# Design review: a nanobody against a Nudix hydrolase domain

The target is a Nudix hydrolase domain-containing protein.

Target sequence: MRDEIRALVEALTPGDELEARHRATALAWLAGTADIFRRVKPRTPSPHLVAYFLLRDETDGAVLLVDHRKAGMWLPSGGHVEPGEHPAQTVRREMVEELGVPAVFAPALGERPAFLTVTGTVGPPAERHTDVSLWYVLTGCRDQKLIPDPAEFRAVRWWTPAEVAEGRPGTVEPHLSRMLAKLSRG

Starting nanobody, numbered sequentially along the chain: QVQLVESGGALVQPGGSLRLSCAASGFTFSDYAMRWYRQAPGKEREWVATIRPNGGITAYEDSVKGRFTISRDDARNTVYLQMNSLKPEDTAVYYCAKVSYDYYGSGDVDSWGQGTQVTVSS

Structure prediction before any mutation:
Amino acid sequence: MRDEIRALVEALTPGDELEARHRATALAWLAGTADIFRRVKPRTPSPHLVAYFLLRDETDGAVLLVDHRKAGMWLPSGGHVEPGEHPAQTVRREMVEELGVPAVFAPALGERPAFLTVTGTVGPPAERHTDVSLWYVLTGCRDQKLIPDPAEFRAVRWWTPAEVAEGRPGTVEPHLSRMLAKLSRG
Amino acid sequence: QVQLVESGGALVQPGGSLRLSCAASGFTFSDYAMRWYRQAPGKEREWVATIRPNGGITAYEDSVKGRFTISRDDARNTVYLQMNSLKPEDTAVYYCAKVSYDYYGSGDVDSWGQGTQVTVSS
């Protein structure tokens, strides 16, 4: 599995200098680590692998975000990549669990990630760690019927790229505008 | 303390059926999503199925879709896995798991059962 994840990261073309640095950091980690999966909650080992995904409406580039009960901000859906699991399988599992419908990967990308971040989590100091996050794009439409899990989310909402860019710091996932800018270029 | 106790594992022939049960205690069962996992010898533990709280929506791994059904009885604090059309590749130790959220609201396993052995063999 580590070699497959390395291949996914190597195949990414950075959209900006920060992604290039994150890609280099992730590749160095993959070369040196014995384990890429979280084994012990909340953070062990750190870093560990995460998959994010965005339903994207191709007509205007709007994406579905979720208001998580604990995070206090709008985030992409996603989850930890479990031991032995490919990140695309994580996306399939979490799409049904969180939003109640099957994942449909965007045809241009398929089961390849569009974007990579290496970020420190926020929250209580005892729970802080580093996520290596692969970001996937799913085909979506604003009229699409979803069945969000009320135990996980307070709300779900479609956000245009302009709304994301105009949002105050701390309102949405901090790297989201970079990901959306990358998608608009290619 | 959280306890999850699986039962119902057995030896069956290919094409057969089994129903697994997981008795839960030590938490408010109806508030939590529950999952089934399985682990074949020499492999990582893999997700099989999820059921959301309150008789909610279910999700399945592709290879079991249409053959396995997860269900729950909140009055008895029990989650079930009905396994039909069993294949030799379904041979594994099956675990039930309690789900909670991390800081970002992602569903995570916070408690595991001891497992029950399912063997599918002619």
């Amino acid at each position: 599995m580590r070699d497959e994840i390395r291949a996914l990261v190597e195949a990414l073309t950075p959209g900006d200098e920060l992604e290039a640095r994150h890609r280099a950091t992730a590749l160095a980690w993959l070369a040196g680590t014995a384990d890429i999966f979280r084994r012990v909650k909340p953070r062990t080992p750190s870093p560990h692998l995460v998959a994010y995904f965005l339903l994207r409406d191709e007509t205007d580039g709007a994406v579905l975000l979720v208001d998580h009960r604990k995070a206090g901000m709008w985030l992409p859906s996603g989850g930890h990549v479990e031991p032995g699991e490919h990140p695309a399988q994580t996306v399939r599992r979490e799409m049904v669990e969180e939003l109640g419908v099957p994942a449909v990967f965007a045809p241009a990308l398929g089961e390849r990630p569009a974007f990579l971040t290496v970020t420190g989590t926020v929250g209580p100091p005892a729970e802080r760690h580093t996520d290596v996050s692969l970001w996937y794009v799913l085909t979506g439409c604003r009229d699409q019927k979803l069945i969000p899990d009320p135990a996980e989310f307070r709300a779900v909402r479609w956000w245009t790229p302009a709304e994301v860019a105009e949002g105050r710091p701390g309102t949405v996932e901090p790297h989201l505008s970079r990901m959306l800018a990358k998608l608009s270029r290619g | 303390q959280v306890q999850l106790v699986e039962s119902g594992g057995a030896l069956v022939q290919p094409g057969g059926s089994l129903r697994l049960s997981c008795a839960a205690s030590g938490f408010t069962f109806s508030d939590y999503a529950m999952r089934w996992y399985r682990q074949a010898p020499g492999k990582e533990r893999e997700w099989v199925a999820t059921i959301r709280p309150n008789g909610g929506i279910t999700a399945y791994e592709d290879s079991v879709k249409g053959r396995f059904t997860i269900s729950r009885d909140d009055a008895r604090n029990t989650v079930y896995l009905q396994m039909n059309s069993l294949k030799p590749e379904d041979t594994a130790v099956y675990y039930c798991a309690k789900v909670s959220y991390d800081y970002y609201g992602s569903g995570d396993v916070d408690s595991w059962g001891q497992g029950t052995q399912v063997t599918v063999s002619s």

All structures and outcomes here are computed predictions, and none has been checked by experiment.

## Variant 1: Tyr101 to Trp

In the binder's CDR3, Tyr101 rests against target Ala151 and Glu152 and hydrogen-bonds through its backbone to Lys70. With Trp here, predicted binding is weaker, so Tyr stays. No reliable pose emerges to show why, though the larger ring may fit poorly.

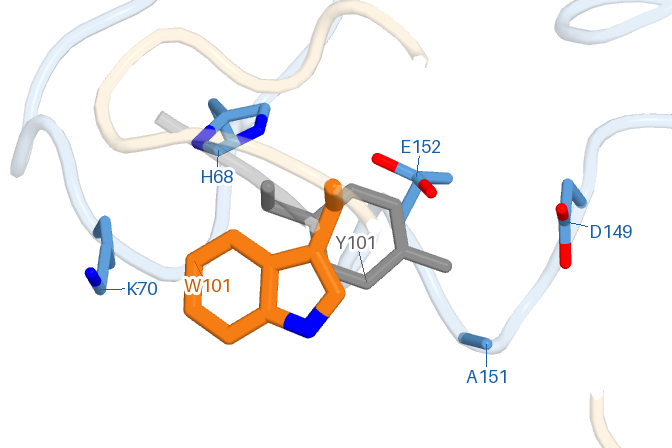
Tyr101 to Trp, with the old side chain in gray, the new one in orange, and target residues including Lys70, Ala151 and Glu152 in blue. Each close-up shows one of several predicted models, with close polar atoms joined by dashes; the discussion ignores those that don't recur across predictions.

## Variant 2: Thr50 to Lys and Tyr104 to His

Thr50 in CDR2 hydrogen-bonds to target Glu97. Tyr104 in CDR3 lies against target Leu75, Thr121 and Val122, with hydrogen bonds to His68 and the Val122 backbone. The pair brings a large predicted loss and is dropped. The complex cannot be modelled confidently, and neither mutation can be singled out.

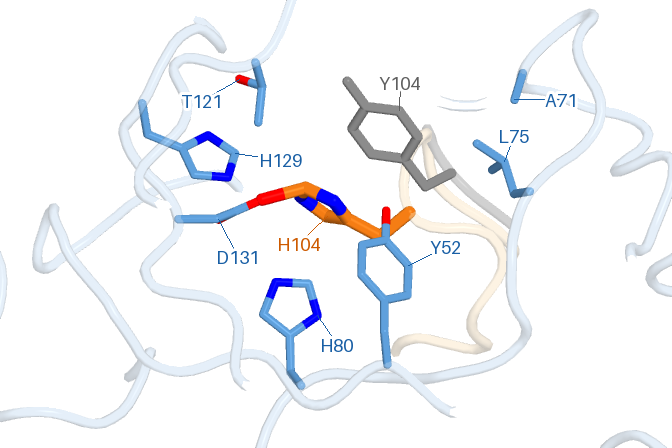
Tyr104 to His, shown with target Tyr52, Leu75 and Thr121.

## Variant 3: Arg35 to Glu and Gly107 to Arg

Arg35 in CDR1 forms salt bridges with target Glu82, Glu94 and Glu97, while Gly107 in CDR3 only grazes Glu94. The modelled interface deteriorates sharply, and the starting design remains the running best. The pose is uncertain. An acid facing these glutamates is probably repelled, although the bulk of Arg107 may also matter.

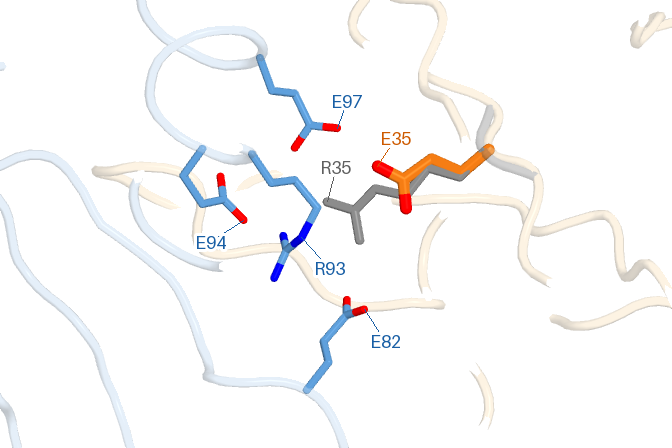
Arg35 to Glu, laid onto the earlier design's pose beside target Glu82, Arg93, Glu94 and Glu97.

## Variant 4: Asn54 to Thr and Ser106 to Met

Asn54 in CDR2 has no persistent target contact, and Ser106 in CDR3 hydrogen-bonds to the backbone of target Gly78. The result is a predicted gain, and both mutations enter the running best.

Met106 settles against target Val50, Tyr52, Gly78, Gly79 and His80. Thr54 finds no regular partner, and binder Tyr101 leaves target Ala151. A flexible, nonpolar side chain covering these strand residues is the likelier explanation, but the pair does not isolate it.

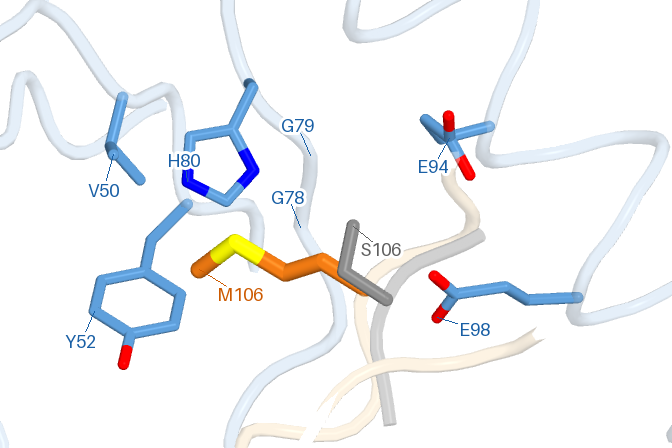
Ser106 to Met, shown with target Val50, Tyr52, Gly78, Gly79 and His80.

## Variant 5: Met106 to Pro

Binder Met106 covers the target patch running from Val50 and Tyr52 to His80. Pro is predicted to be very harmful, and Met is retained. There is no dependable pose, but proline lacks methionine's reach and restricts the backbone, which could distort CDR3.

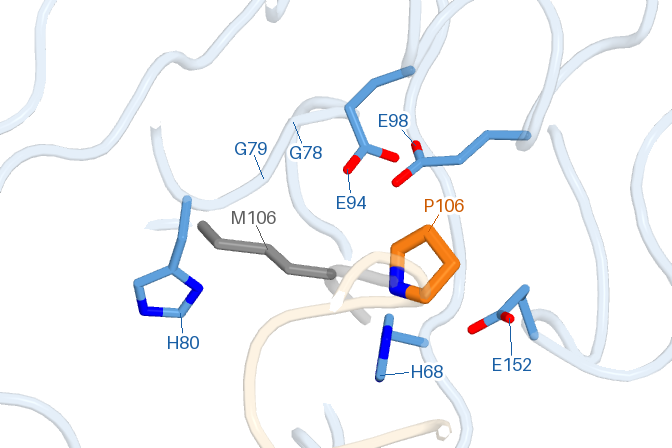
Met106 to Pro, shown with target Gly78, Gly79 and His80.

## Variant 6: Tyr104 to Gly

Binder Tyr104 now touches target Thr121 and Val122 and hydrogen-bonds to the Val122 backbone. Predicted binding is stronger with Gly, which is carried forward.

Gly104 merely brushes target Leu75, and binder Tyr103 loses contact with target Ala71, so the contacts do not explain the gain. Removing the ring may relieve crowding or let the loop bend more easily.

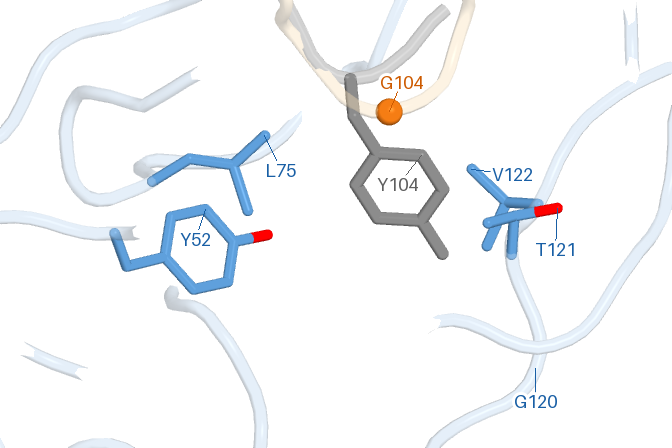
Tyr104 to Gly, shown with target Leu75, Thr121 and Val122.

## Variant 7: Gly107 to Ser

Binder Gly107 makes only glancing contact with target Glu94 and Glu98. The modelled interface improves, and Ser joins the running best.

Ser107 hydrogen-bonds to target Glu94 and, through its backbone, to His80. Binder Tyr101 also gains contact with target Glu98, and binder Asp108 forms a salt bridge with target Lys41. A small hydroxyl group plausibly suits this acidic surface by donating a hydrogen bond while adding little bulk.

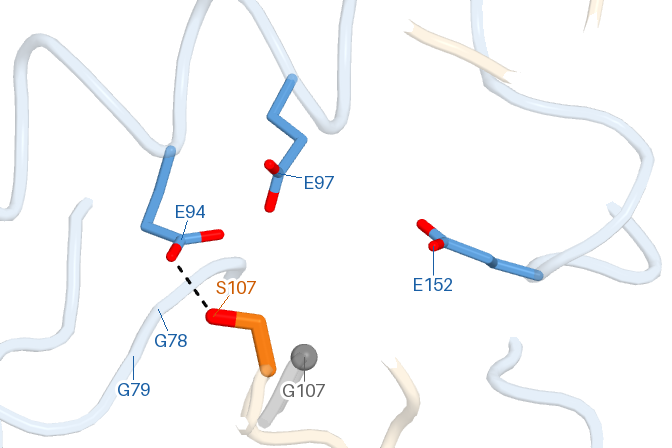
Gly107 to Ser, shown with target Gly78, Gly79, Glu94 and Glu97.

## Variant 8: Met106 to Ser and Ser107 to Gly

Both mutations restore starting residues. Binder Met106 sits on the target's Val50 and Tyr52 patch, and binder Ser107 bonds to target His80 and Glu94. The reversal is a predicted loss and is not kept.

Ser106 touches target Gly79 and hydrogen-bonds to His80 but does not reach Val50 or Tyr52, while Gly107 gives up the bond to target Glu94. The loss may reflect either change or both.

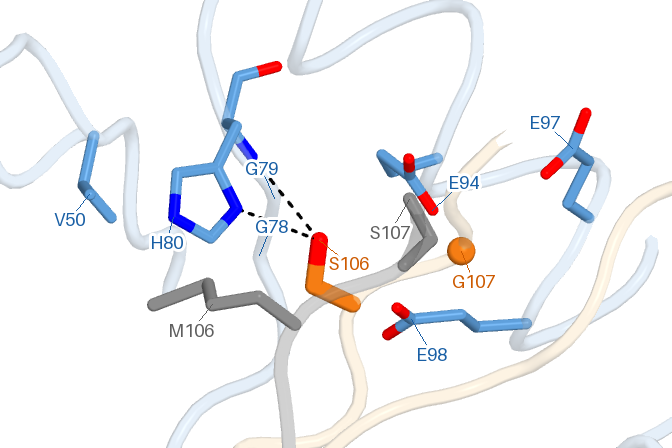
Met106 to Ser and Ser107 to Gly, shown with target Val50, Gly79, His80 and Glu94.

## Variant 9: Tyr101 to Gly

Binder Tyr101 now nestles against target His68, Glu98 and Glu152, hydrogen-bonding to Glu152 and, by its backbone, to Lys70. Predicted binding is much weaker with Gly, so Tyr remains.

Only the backbone bond survives at this position, and new hydrogen bonds from binder Arg52 and Ser107 do not compensate. Since Trp also fares worse, the site appears to favor a ring of tyrosine's size, perhaps helped by its hydroxyl.

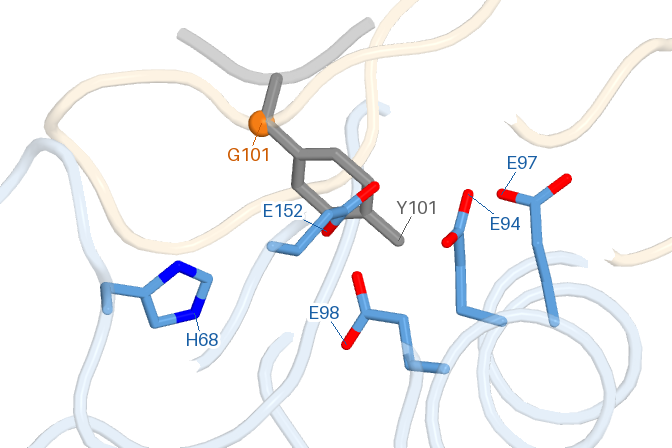
Tyr101 to Gly, shown with target His68, Glu98 and Glu152.

## Variant 10: Arg35 to Ser and Met106 to Leu

Binder Arg35 pairs with the target's glutamate cluster, and binder Met106 spans the strand patch around target Tyr52. Together the mutations are predicted to be highly harmful, and both are discarded. No trustworthy pose results. Losing the positive charge is a likely cause, though branched Leu may also fit less well than Met.

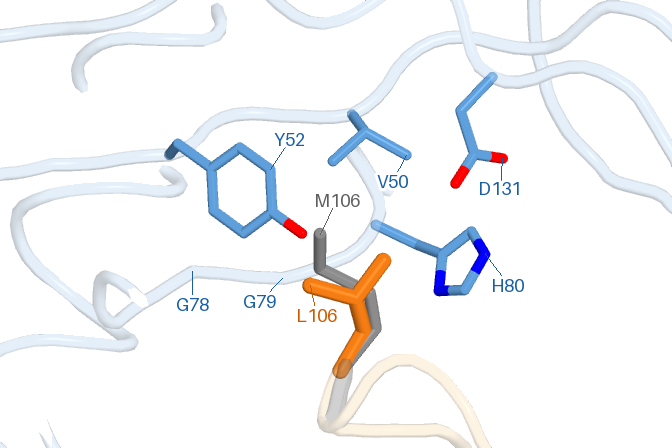
Met106 to Leu, shown with target Val50, Tyr52 and His80.

## Variant 11: Thr50 to Arg and Gly105 to Leu

Binder Thr50 touches and hydrogen-bonds to target Glu97, and the backbone of binder Gly105 bonds to target His68. A large predicted loss follows, leaving the running best unchanged.

Without a reliable pose, crowding at either site is only a guess. Both Lys and Arg at position 50 appear in poor variants despite the nearby acid, but neither is tested alone.

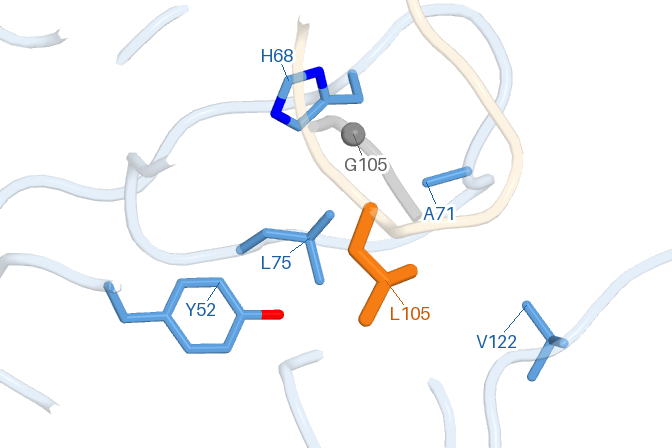
Gly105 to Leu, shown with target His68, Ala71 and Leu75.

## Variant 12: Asp102 to Tyr

Asp102 in CDR3 only skims target Lys70 and His80. The modelled interface deteriorates with Tyr, so Asp is kept.

The new ring hardly reaches target His80. Binder Tyr103 trades target Pro124 and Glu127 for Val122, and binder Met106 loses target Gly78, although binder Val109 gains a backbone bond to target Lys41. Position 102 may therefore matter by positioning its neighbors.

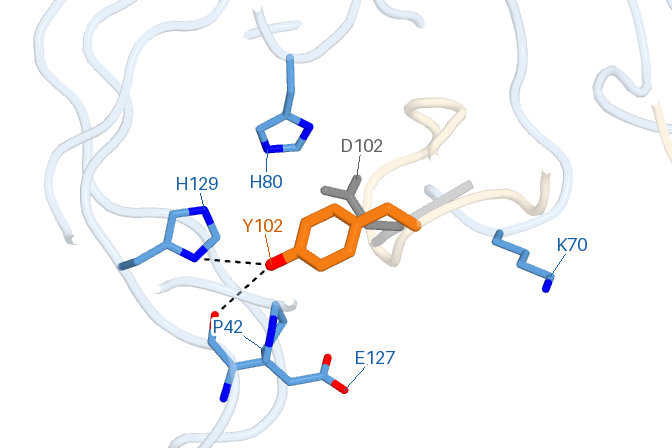
Asp102 to Tyr, shown with target Lys70, His80 and Glu127.

## Variant 13: Pro53 to Gly and Asp108 to Ser

Pro53 in CDR2 lightly touches target Asp149, while Asp108 in CDR3 forms salt bridges with target Arg38 and Lys41. The pair is predicted to be helpful, and this variant becomes the running best.

Ser108 hydrogen-bonds to target Arg38 and rests on His80, while Gly53 has no lasting contact. New hydrogen bonds join binder Arg52 to the target's Glu98 backbone, the backbones of binder Ser107 and target His80, and the binder's Val109 backbone to target Arg38. Some contacts go, including the hydrogen bond from binder Tyr37 to target Glu82. The loops may seat more comfortably, but neither mutation alone can take the credit.

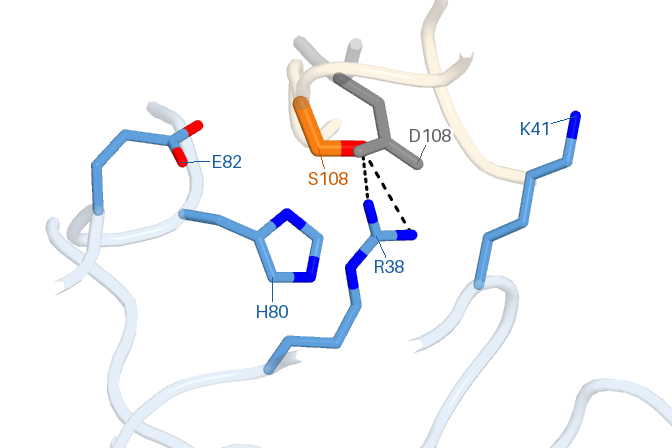
Asp108 to Ser, shown with target Arg38, Lys41, His80 and Glu82.

## Variant 14: Arg35 to Asn

Binder Arg35 still bridges target Glu82, Glu94 and Glu97, while lying against the like-charged Arg93. Predicted binding is far weaker with Asn, and Arg stays.

No convincing pose is found, but this single mutation isolates the importance of position 35. In keeping with the Glu and Ser variants, the acidic cluster seems to need a long, positively charged partner.

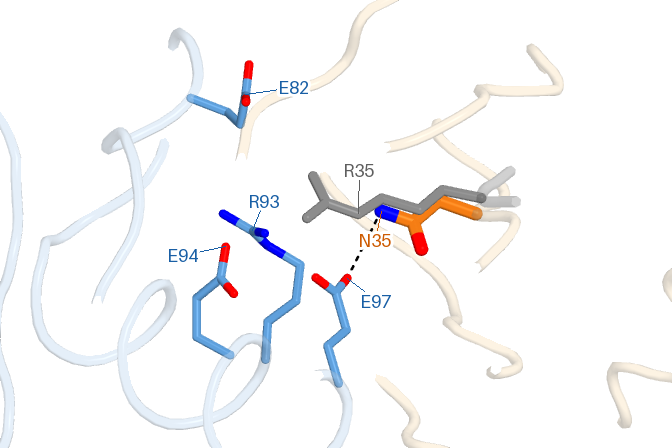
Arg35 to Asn, shown with target Glu82, Arg93, Glu94 and Glu97.

## Variant 15: Tyr103 to Ile and Gly105 to Asp

Binder Tyr103 lies across target Lys70, Val122, Gly123, Pro124 and Glu127. Binder Gly105 grazes target His68, Ala71, Leu75 and Gly78. The modelled interface deteriorates severely, and neither mutation is kept.

The pose shifts, with Ile103 touching only target Lys70. Asp105 forms a salt bridge with target Arg38 and a hydrogen bond to His80, but binder Glu44, Arg52 and Ile57 all lose contacts. The new charge pair probably cannot repay the lost ring packing and the displacement, though each mutation's share is unknown.

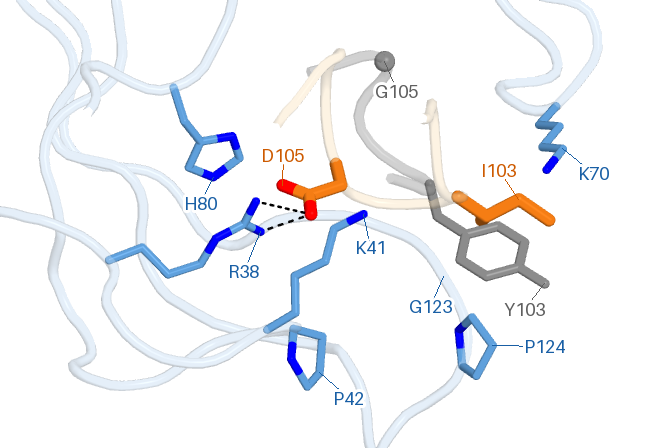
Tyr103 to Ile and Gly105 to Asp, shown with target Arg38, Lys70, His80 and Pro124.

## The final design and what the predictions favor

Variant 13 is the overall best, with a confidently modelled interface and a large predicted gain over the start. It carries Pro53 to Gly, Asn54 to Thr, Tyr104 to Gly, Ser106 to Met, Gly107 to Ser and Asp108 to Ser.

Final sequence: QVQLVESGGALVQPGGSLRLSCAASGFTFSDYAMRWYRQAPGKEREWVATIRGTGGITAYEDSVKGRFTISRDDARNTVYLQMNSLKPEDTAVYYCAKVSYDYGGMSSVDSWGQGTQVTVSS

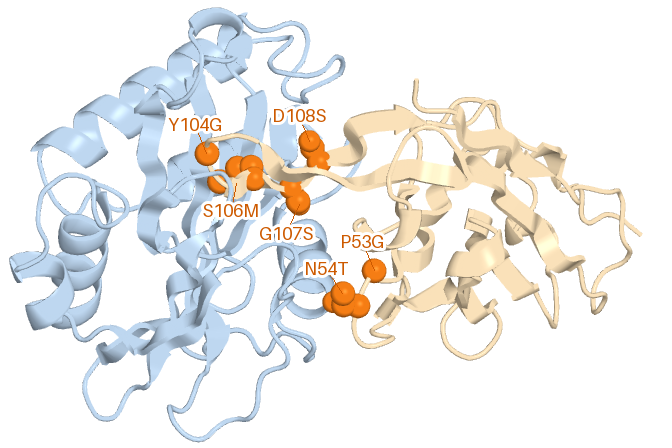
The whole final complex, with the target in pale blue, the binder in pale orange and side chains that differ from the start as orange spheres.

The predictions favor Arg at binder position 35, facing target Glu82, Glu94 and Glu97, and Tyr at 101, against target His68, Glu98 and Glu152. Single mutations also support Gly at 104 and a small hydrogen-bond donor at 107. A flexible, nonpolar Met at 106 appears to suit the target's Val50 and Tyr52 patch.

Support for binder Thr50, Gly53, Thr54, Tyr103, Gly105 and Ser108 is less direct, since they change only in pairs. In the final model, Tyr103 spreads its ring over the target loop around Pro124, and Thr54 reaches target Asp149 and Pro150.

The predictions disfavor losing the charge at binder position 35, Gly or Trp at 101, Tyr at 102 and Pro at 106. Long basic residues at 50 and larger residues at 105 also warrant caution. Overall, they favor a binder that keeps its charged and aromatic anchors and surrounds Met106 with small residues.